How does a protein grip a patch where greasy side chains sit right beside charged ones? Covering the grease pays only if the charges that lose their water find new partners. That is the problem on this largely helical surface of a bacterial Rrf2 family transcriptional regulator, and our binder is a nanobody.

Target: MDVIRRNTDYAVRLMVHLAKHYGNGPASTRASATKEHVPYQLACKLMQKLNNAKLVTSCMGPKGGFVLATAPSKISLLDIVEVIQGPVNLNRCLMSEDICPQQTNCAVRGKLAILQKNINSGIAAITLDELSQKGPKNKLVRNTKRRKQ

Starting binder: QVQLQESGGGTVQPGGSLKLSCSAAPEIIDRIRTYGWFRQAPGQEREFVAGIRWYGGDTYYADSVKGRFTISRDNAMNAVYLQMNSVKAEDTAVYYCAARRLLVWLDEEEGADYWGQGTQVTVSS

Backbone model:
Amino acid sequence: MDVIRRNTDYAVRLMVHLAKHYGNGPASTRASATKEHVPYQLACKLMQKLNNAKLVTSCMGPKGGFVLATAPSKISLLDIVEVIQGPVNLNRCLMSEDICPQQTNCAVRGKLAILQKNINSGIAAITLDELSQKGPKNKLVRNTKRRKQ
Amino acid sequence: QVQLQESGGGTVQPGGSLKLSCSAAPEIIDRIRTYGWFRQAPGQEREFVAGIRWYGGDTYYADSVKGRFTISRDNAMNAVYLQMNSVKAEDTAVYYCAARRLLVWLDEEEGADYWGQGTQVTVSS
Repeated sequence: MDVIRRNTDYAVRLMVHLAKHYGNGPASTRASATKEHVPYQLACKLMQKLNNAKLVTSCMGPKGGFVLATAPSKISLLDIVEVIQGPVNLNRCLMSEDICPQQTNCAVRGKLAILQKNINSGIAAITLDELSQKGPKNKLVRNTKRRKQ
Repeated sequence: QVQLQESGGGTVQPGGSLKLSCSAAPEIIDRIRTYGWFRQAPGQEREFVAGIRWYGGDTYYADSVKGRFTISRDNAMNAVYLQMNSVKAEDTAVYYCAARRLLVWLDEEEGADYWGQGTQVTVSS
């Protein structure tokens, strides 16, 4: 099972495209989809979800399109993930209290909850401006970035 | 209708300290990703004071309060705090707790999804 689903990966690509053009006016959904190799109709749906969540803002008119709602350095990868696919959960016991019959004092649930928190914190620490950087950056770094970036 | 509740406001002397608290209604707690404090002095627009992200715990501050104010949270108590130290007359305002369903920095009013009713802080001799 992929932690990052296909539609989320497409949304991340579209958001990276907007980040690279931040400060240079809106980008059309068609141009963004073409550049990032995302099917156009899907890109429209993903941009609507991102707009409804206020991660992007629509701009009207003939030169319209979308811009990021704020600077790329302020946007977390986890925000994009949760907007498109919902919360990331390691298993169903972490989704709600009603699913696991032994929720109270369950040692398995307790350990997975700690792991889930660490995974979410790792995803949250990745910013959109980091994803937009060109060149020899390492995507997998040592533990120093877990504290702050 | 009130989804965030502030407490801890009051009168404090210049140079003194005060701690504000904010709690969220149970039905919204799991959706919050960022908390922030804003303030509004008489005749002024509401301005950002401090913010904290749920994951990672990153904090950020308006320049006017850096080094004097500290935002923190307590996951066990489901509370967010603003510790105000070395207060000045300019800190007199109604202080508002705000929350956002995104980890995007909550440093502008337009980003908030939830607001508290406000608590008065008065710095006077």

Every structure and binding effect here is computed, and none is measured. Numbering runs sequentially along each chain, with no antibody scheme. Each mutant is built from and compared with the template, the best design so far.

## Mutant 1: position 55

In CDR2, the binder's Y55 lies against target L78 and N120 and hydrogen-bonds to N120. Suppose we swap Y to Q at position 55. Is that an upgrade?

Prediction: No, a large downgrade. No reliable pose emerges. Glutamine can hydrogen-bond, but probably cannot replace the ring's broad surface.

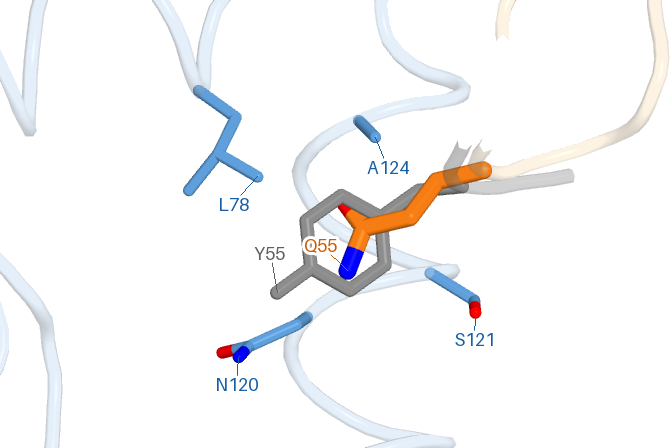
Y to Q at position 55 near target L78 and N120, with the old side chain gray, the new one orange and target residues blue. These views use one predicted model apiece and draw its polar contacts as dashes; some don't hold up in repeat predictions, and the text doesn't count them.

## Mutant 2: position 107

The binder's D107, in CDR3, forms a salt bridge with target K74. With D to N at position 107, is binding tighter or looser?

Prediction: Neither; it is about the same. N107 makes no lasting contact, so the bridge seems to be worth little. We keep the template.

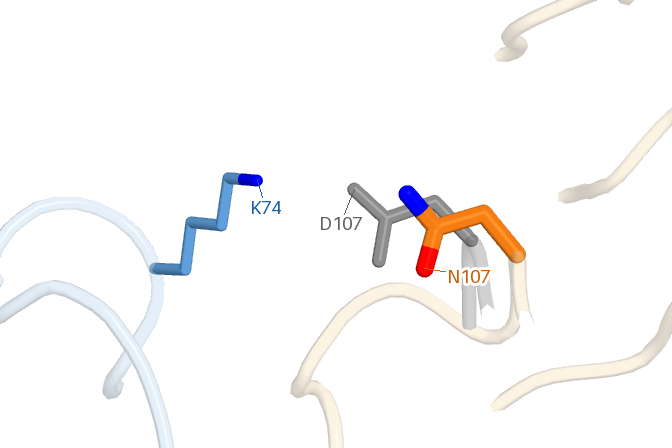
D to N at position 107, with target K74.

## Mutant 3: positions 103 and 109

In CDR3, L103 nestles among target S76, L78, D79 and A124, its backbone hydrogen-bonded to D79. Binder E109 has no stable contact. What do L to Y at position 103 and E to P at position 109 do together?

Prediction: They weaken binding. Y103 keeps the backbone bond, S76 and A124, but no longer packs with L78 or D79. P109 makes no lasting contact. The ring may be too bulky, though neither swap is isolated.

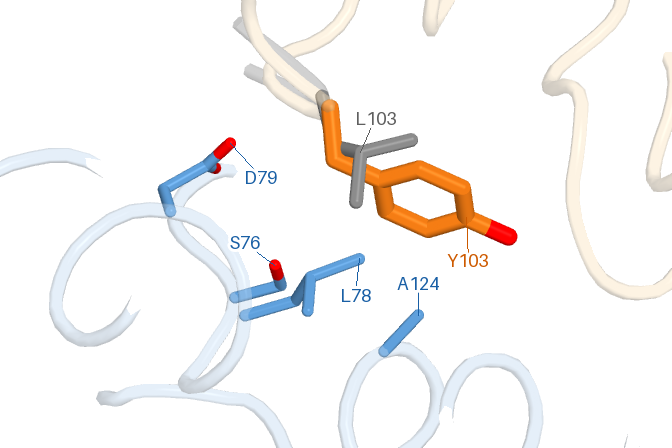
L to Y at position 103, with target S76, L78, D79 and A124.

## Mutant 4: position 102

The binder's L102, also in CDR3, rests against target L55 and D79. Is H worth making, swapping L to H at position 102?

Prediction: No, it probably binds far worse. The complex has no dependable pose. A polar ring is presumably a poor neighbor for the target's leucine.

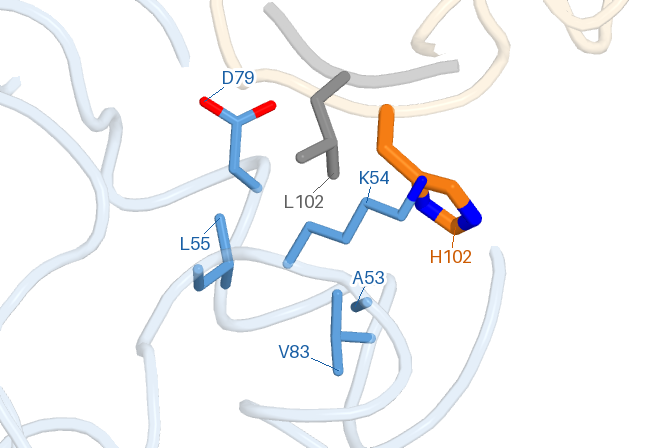
L to H at position 102, with target L55 and D79.

## Mutant 5: position 103

One of the residues binder L103 touches is the target's acidic D79. Would L to K at position 103 be an upgrade?

Prediction: No, a steep downgrade, with no trustworthy pose. Despite the opposite charge nearby, a long, charged side chain seems not to fit.

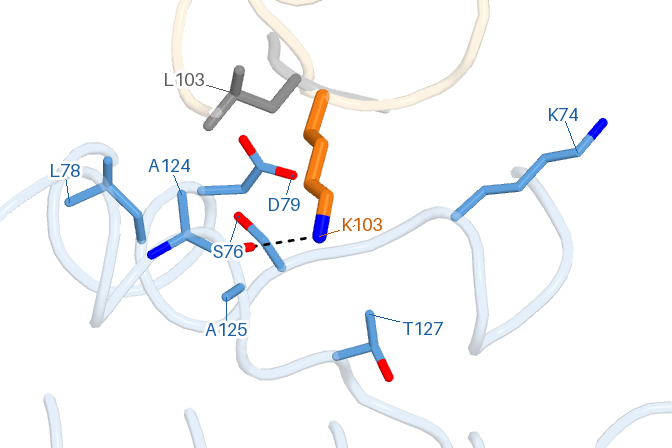
L to K at position 103, with target S76, L78, D79 and A124.

## Mutant 6: position 33

In CDR1, R33 makes a salt bridge with target E82. Does R to K at position 33 tighten or loosen binding?

Prediction: It loosens it greatly, and the pose becomes uncertain. The charge is unchanged, so arginine's reach or forked hydrogen-bonding tip probably matters.

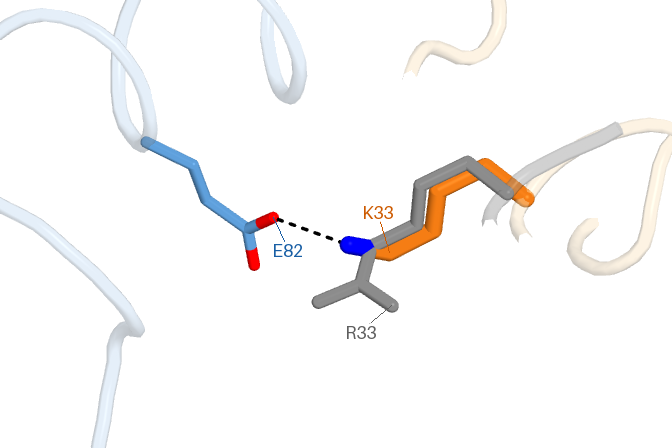
R to K at position 33, with target E82.

## Mutant 7: position 55

Binder Y55 offers a ring and a hydroxyl to target L78 and N120. What does Y to S at position 55 do?

Prediction: It weakens binding sharply, leaving no convincing pose. Serine has a hydroxyl, but likely lacks the reach and surface.

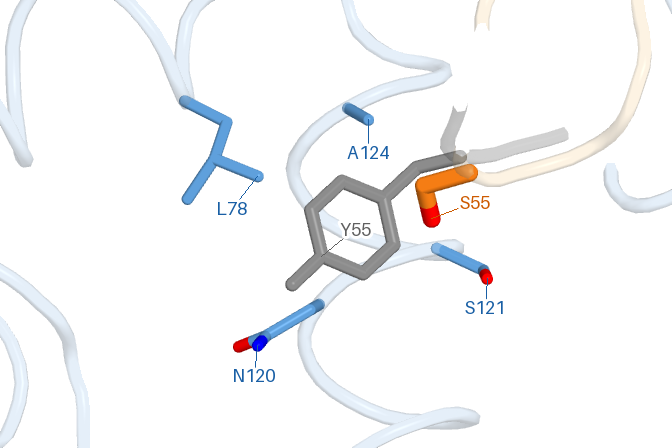
Y to S at position 55, overlaid on the template's pose, with target L78 and N120.

## Mutant 8: positions 55 and 102

Binder Y55 meets target L78 and N120, while binder L102 meets target L55 and D79. For tighter binding, is it worth combining Y to W at position 55 with L to G at position 102?

Prediction: No, it probably binds worse. The nanobody docks differently, with W55 against target K54 and G102 just grazing L78 and E82. Either swap could have dislodged it.

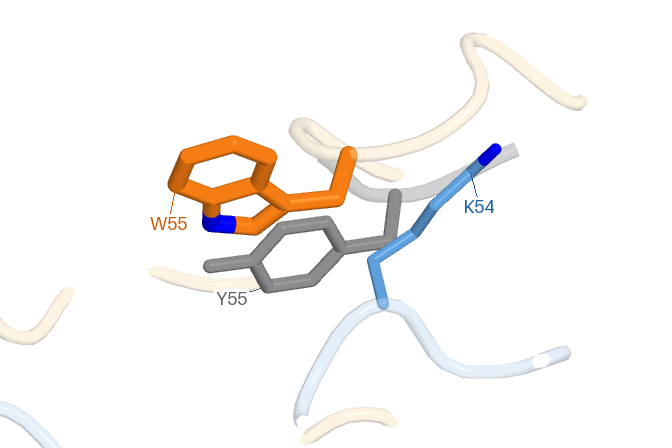
Y to W at position 55, with the two binders overlaid and target K54 drawn.

## Mutant 9: positions 56 and 109

In CDR2, G56 only brushes target S121, and binder E109 has no stable partner. Suppose we swap G to L at position 56 and E to P at position 109. An upgrade?

Prediction: Yes, an upgrade, and the new template carries both swaps. L56 covers target A124 and A125, although Y55 loses its hydrogen bond to N120. P109 has no lasting contact. The added nonpolar packing is a plausible cause, but proline could also stiffen CDR3, and we cannot divide the credit.

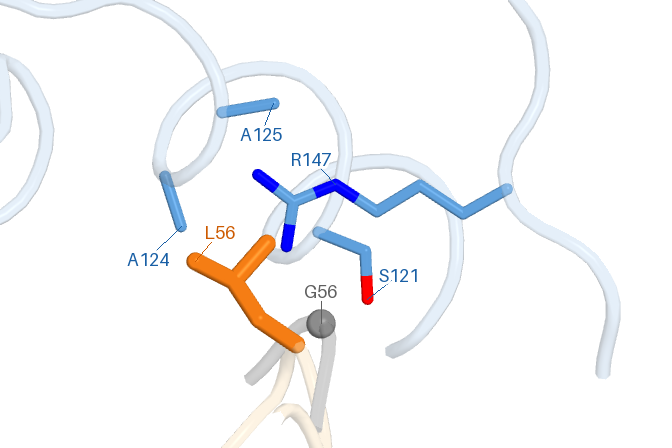
G to L at position 56, with target S121, A124 and A125.

## Mutant 10: position 103

Binder L103 still sits among target S76, L78, D79 and A124. Is binding tighter or looser with L to R at position 103?

Prediction: Far looser, with no credible pose. Like lysine, arginine is probably too long and too costly to strip of water here.

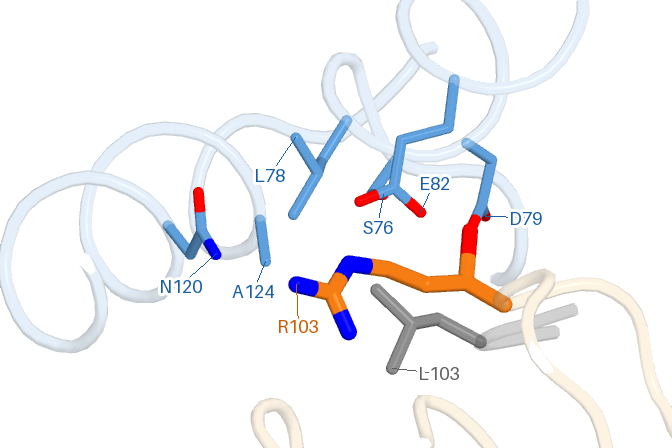
L to R at position 103, with target S76, L78, D79 and A124.

## Mutant 11: position 103

L103 touches those same target residues, hydrogen-bonding only through its backbone. What does L to T at position 103 do?

Prediction: It strengthens binding, and becomes the template. T103 keeps the backbone bond and packing with D79, and adds hydrogen bonds to S76 and D79. Binder Y55 regains its bond to N120 and now lies against K117 and S121, while binder D113 loses a salt bridge with target K54. A compact hydroxyl-bearing side chain seems to satisfy polar groups that leucine merely covered.

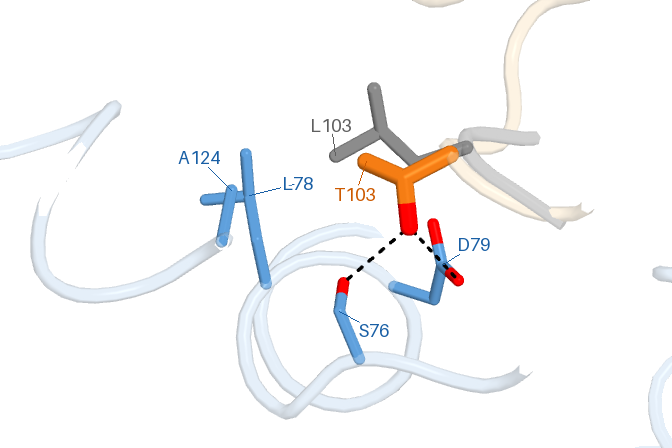
L to T at position 103, with target S76, L78, D79 and A124.

## Mutant 12: positions 33 and 102

Binder R33 pairs with target E82, and binder L102 touches target L55 and D79. Is R to N at position 33, with L to R at position 102, worth synthesizing?

Prediction: No, it likely binds far worse. No clear pose is found. Removing the bridging charge or putting a charge beside a leucine could each be responsible.

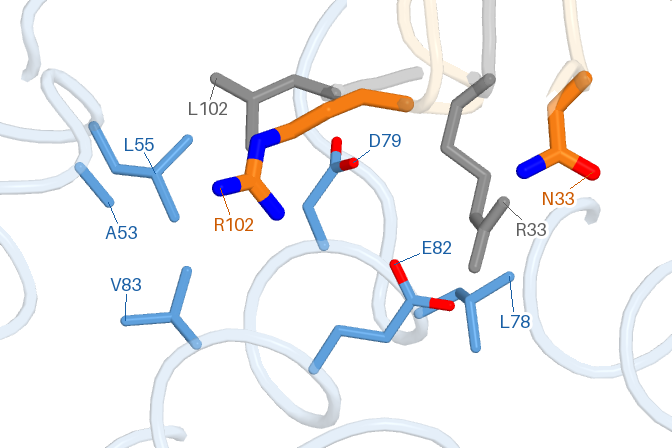
R to N at position 33 and L to R at position 102, with target L55, D79 and E82.

## Mutant 13: position 56

Binder L56 covers target A124 and A125. Would L to Q at position 56 be an upgrade?

Prediction: No, more of a wash, so leucine stays. Q56 still touches A124 and hydrogen-bonds to its backbone, perhaps offsetting the lost contact with A125.

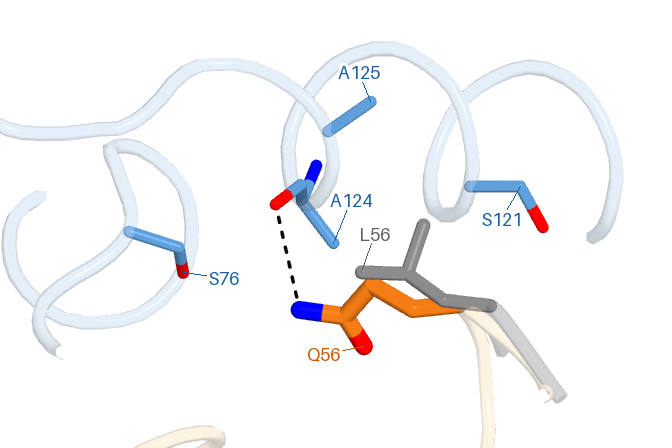
L to Q at position 56, with target A124 and A125.

## Mutant 14: position 55

Binder Y55 now lies against target L78, K117, N120 and S121, hydrogen-bonding to N120 and, through a backbone bond, to S121. Does Y to R at position 55 bind more tightly or more loosely?

Prediction: Much more loosely. R55 forms a salt bridge with target E82 and the pose shifts. Binder R53, L56 and D58 find new contacts, but L56 leaves both alanines and L102 leaves target L55. The new contacts apparently cannot repay the lost packing.

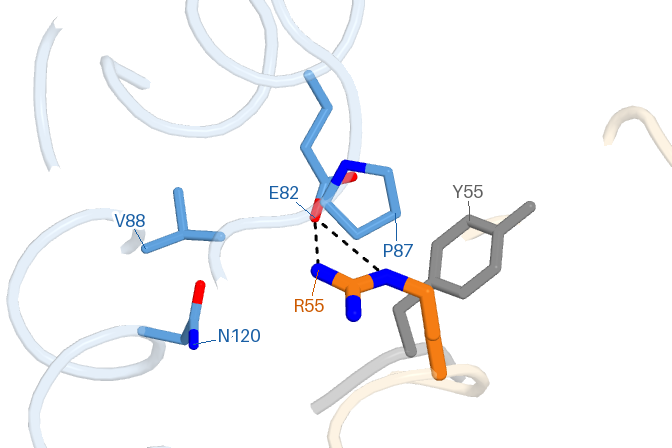
Y to R at position 55, with the two binders overlaid and target E82 and N120 drawn.

## Mutant 15: position 104

In the current template, V104 of CDR3 touches target I75. What does V to I at position 104 do?

Prediction: It strengthens binding, and we carry it forward. I104 rests against target T70 instead. The extra carbon may fill the space better, though exchanging one contact for another does not itself explain the gain.

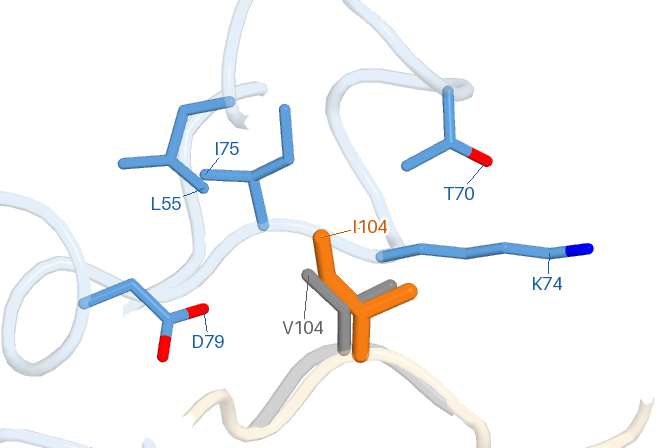
V to I at position 104, with target T70 and I75.

## Mutant 16: position 102

Binder L102 contacts target L55 and D79. Is L to N at position 102 worth making for tighter binding?

Prediction: No, it probably binds worse. N102 keeps D79 but loses L55, again suggesting that this position needs a nonpolar side chain.

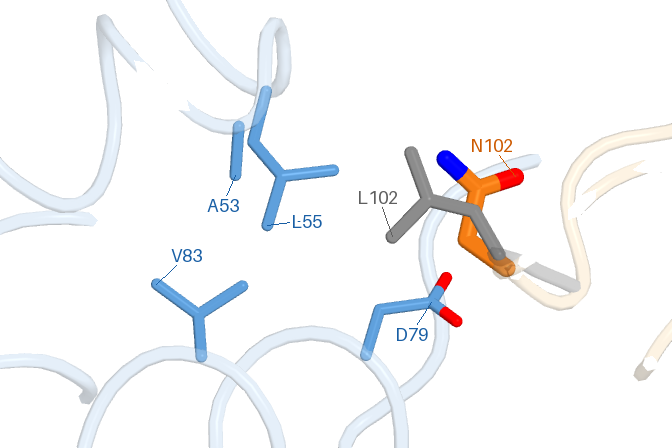
L to N at position 102, with target L55 and D79.

## Mutant 17: position 55

Binder Y55 still spans target L78, K117, N120 and S121. On this template, is Y to S at position 55 an upgrade?

Prediction: No, a large downgrade. S55 only skims S121, while binder I104 picks up target I75. The gains since mutant 7 apparently cannot stand in for the ring.

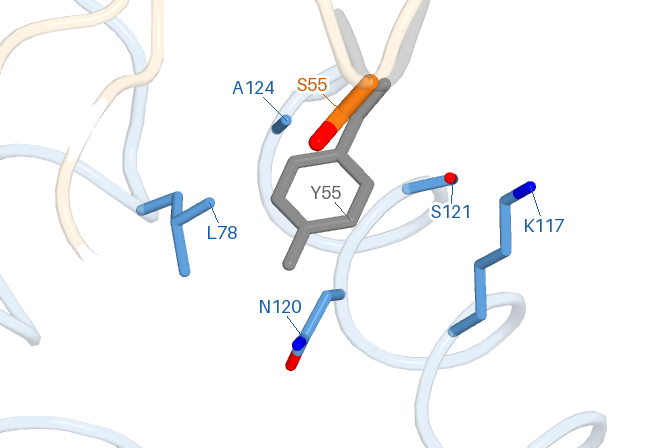
Y to S at position 55, with target L78, K117, N120 and S121.

## Mutant 18: position 103

Binder T103 both touches and hydrogen-bonds to target S76 and D79. Is binding tighter or looser with T to S at position 103?

Prediction: Far looser. S103 retains only the backbone bond to D79. Binder Y55 loses its backbone bond with S121, L102 leaves target L55, and I104 moves from T70 to L55. Threonine's methyl probably both fills space and aims the hydroxyl.

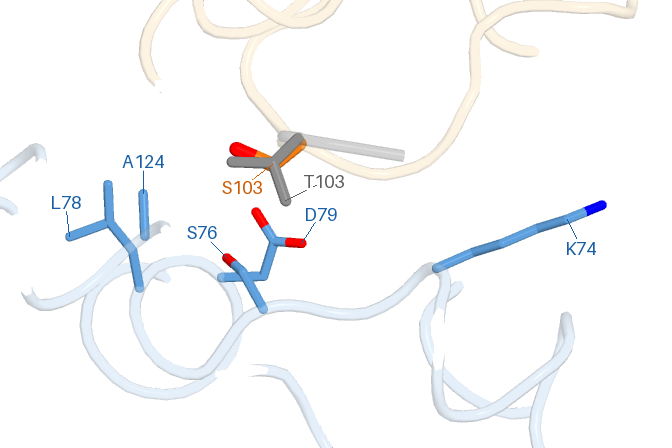
T to S at position 103, with target S76 and D79.

## What does this target want?

The best design is mutant 15, carrying L56, T103, I104 and P109. It is predicted to bind far better than the start, with a confidently modelled interface.

Final binder: QVQLQESGGGTVQPGGSLKLSCSAAPEIIDRIRTYGWFRQAPGQEREFVAGIRWYLGDTYYADSVKGRFTISRDNAMNAVYLQMNSVKAEDTAVYYCAARRLTIWLDEPEGADYWGQGTQVTVSS

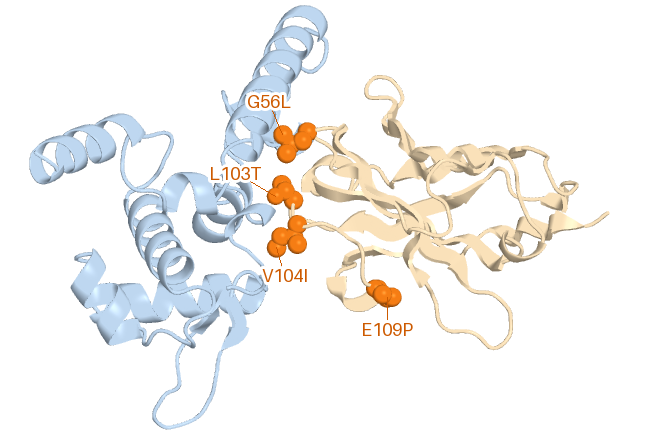
The final complex, with the target pale blue, the binder pale orange and side chains that differ from the start as orange spheres.

The predictions favor three original binder residues: arginine at 33 for target E82, tyrosine at 55 across target L78, K117, N120 and S121, and leucine at 102 against target L55 and D79. At 103 they favor threonine, compact, branched and able to hydrogen-bond to target S76 and D79. At 104, isoleucine beside target T70 beats valine. Position 56 accepts leucine or glutamine against target A124. The charge at 107 looks dispensable, and the value of proline at 109 is unresolved.

They argue against replacing the tyrosine, making 102 polar, or putting long positive side chains at 103 just because an acid is near. Even lysine for R33 or serine for T103 is predicted to cost dearly, so shape appears to matter here as much as chemical class.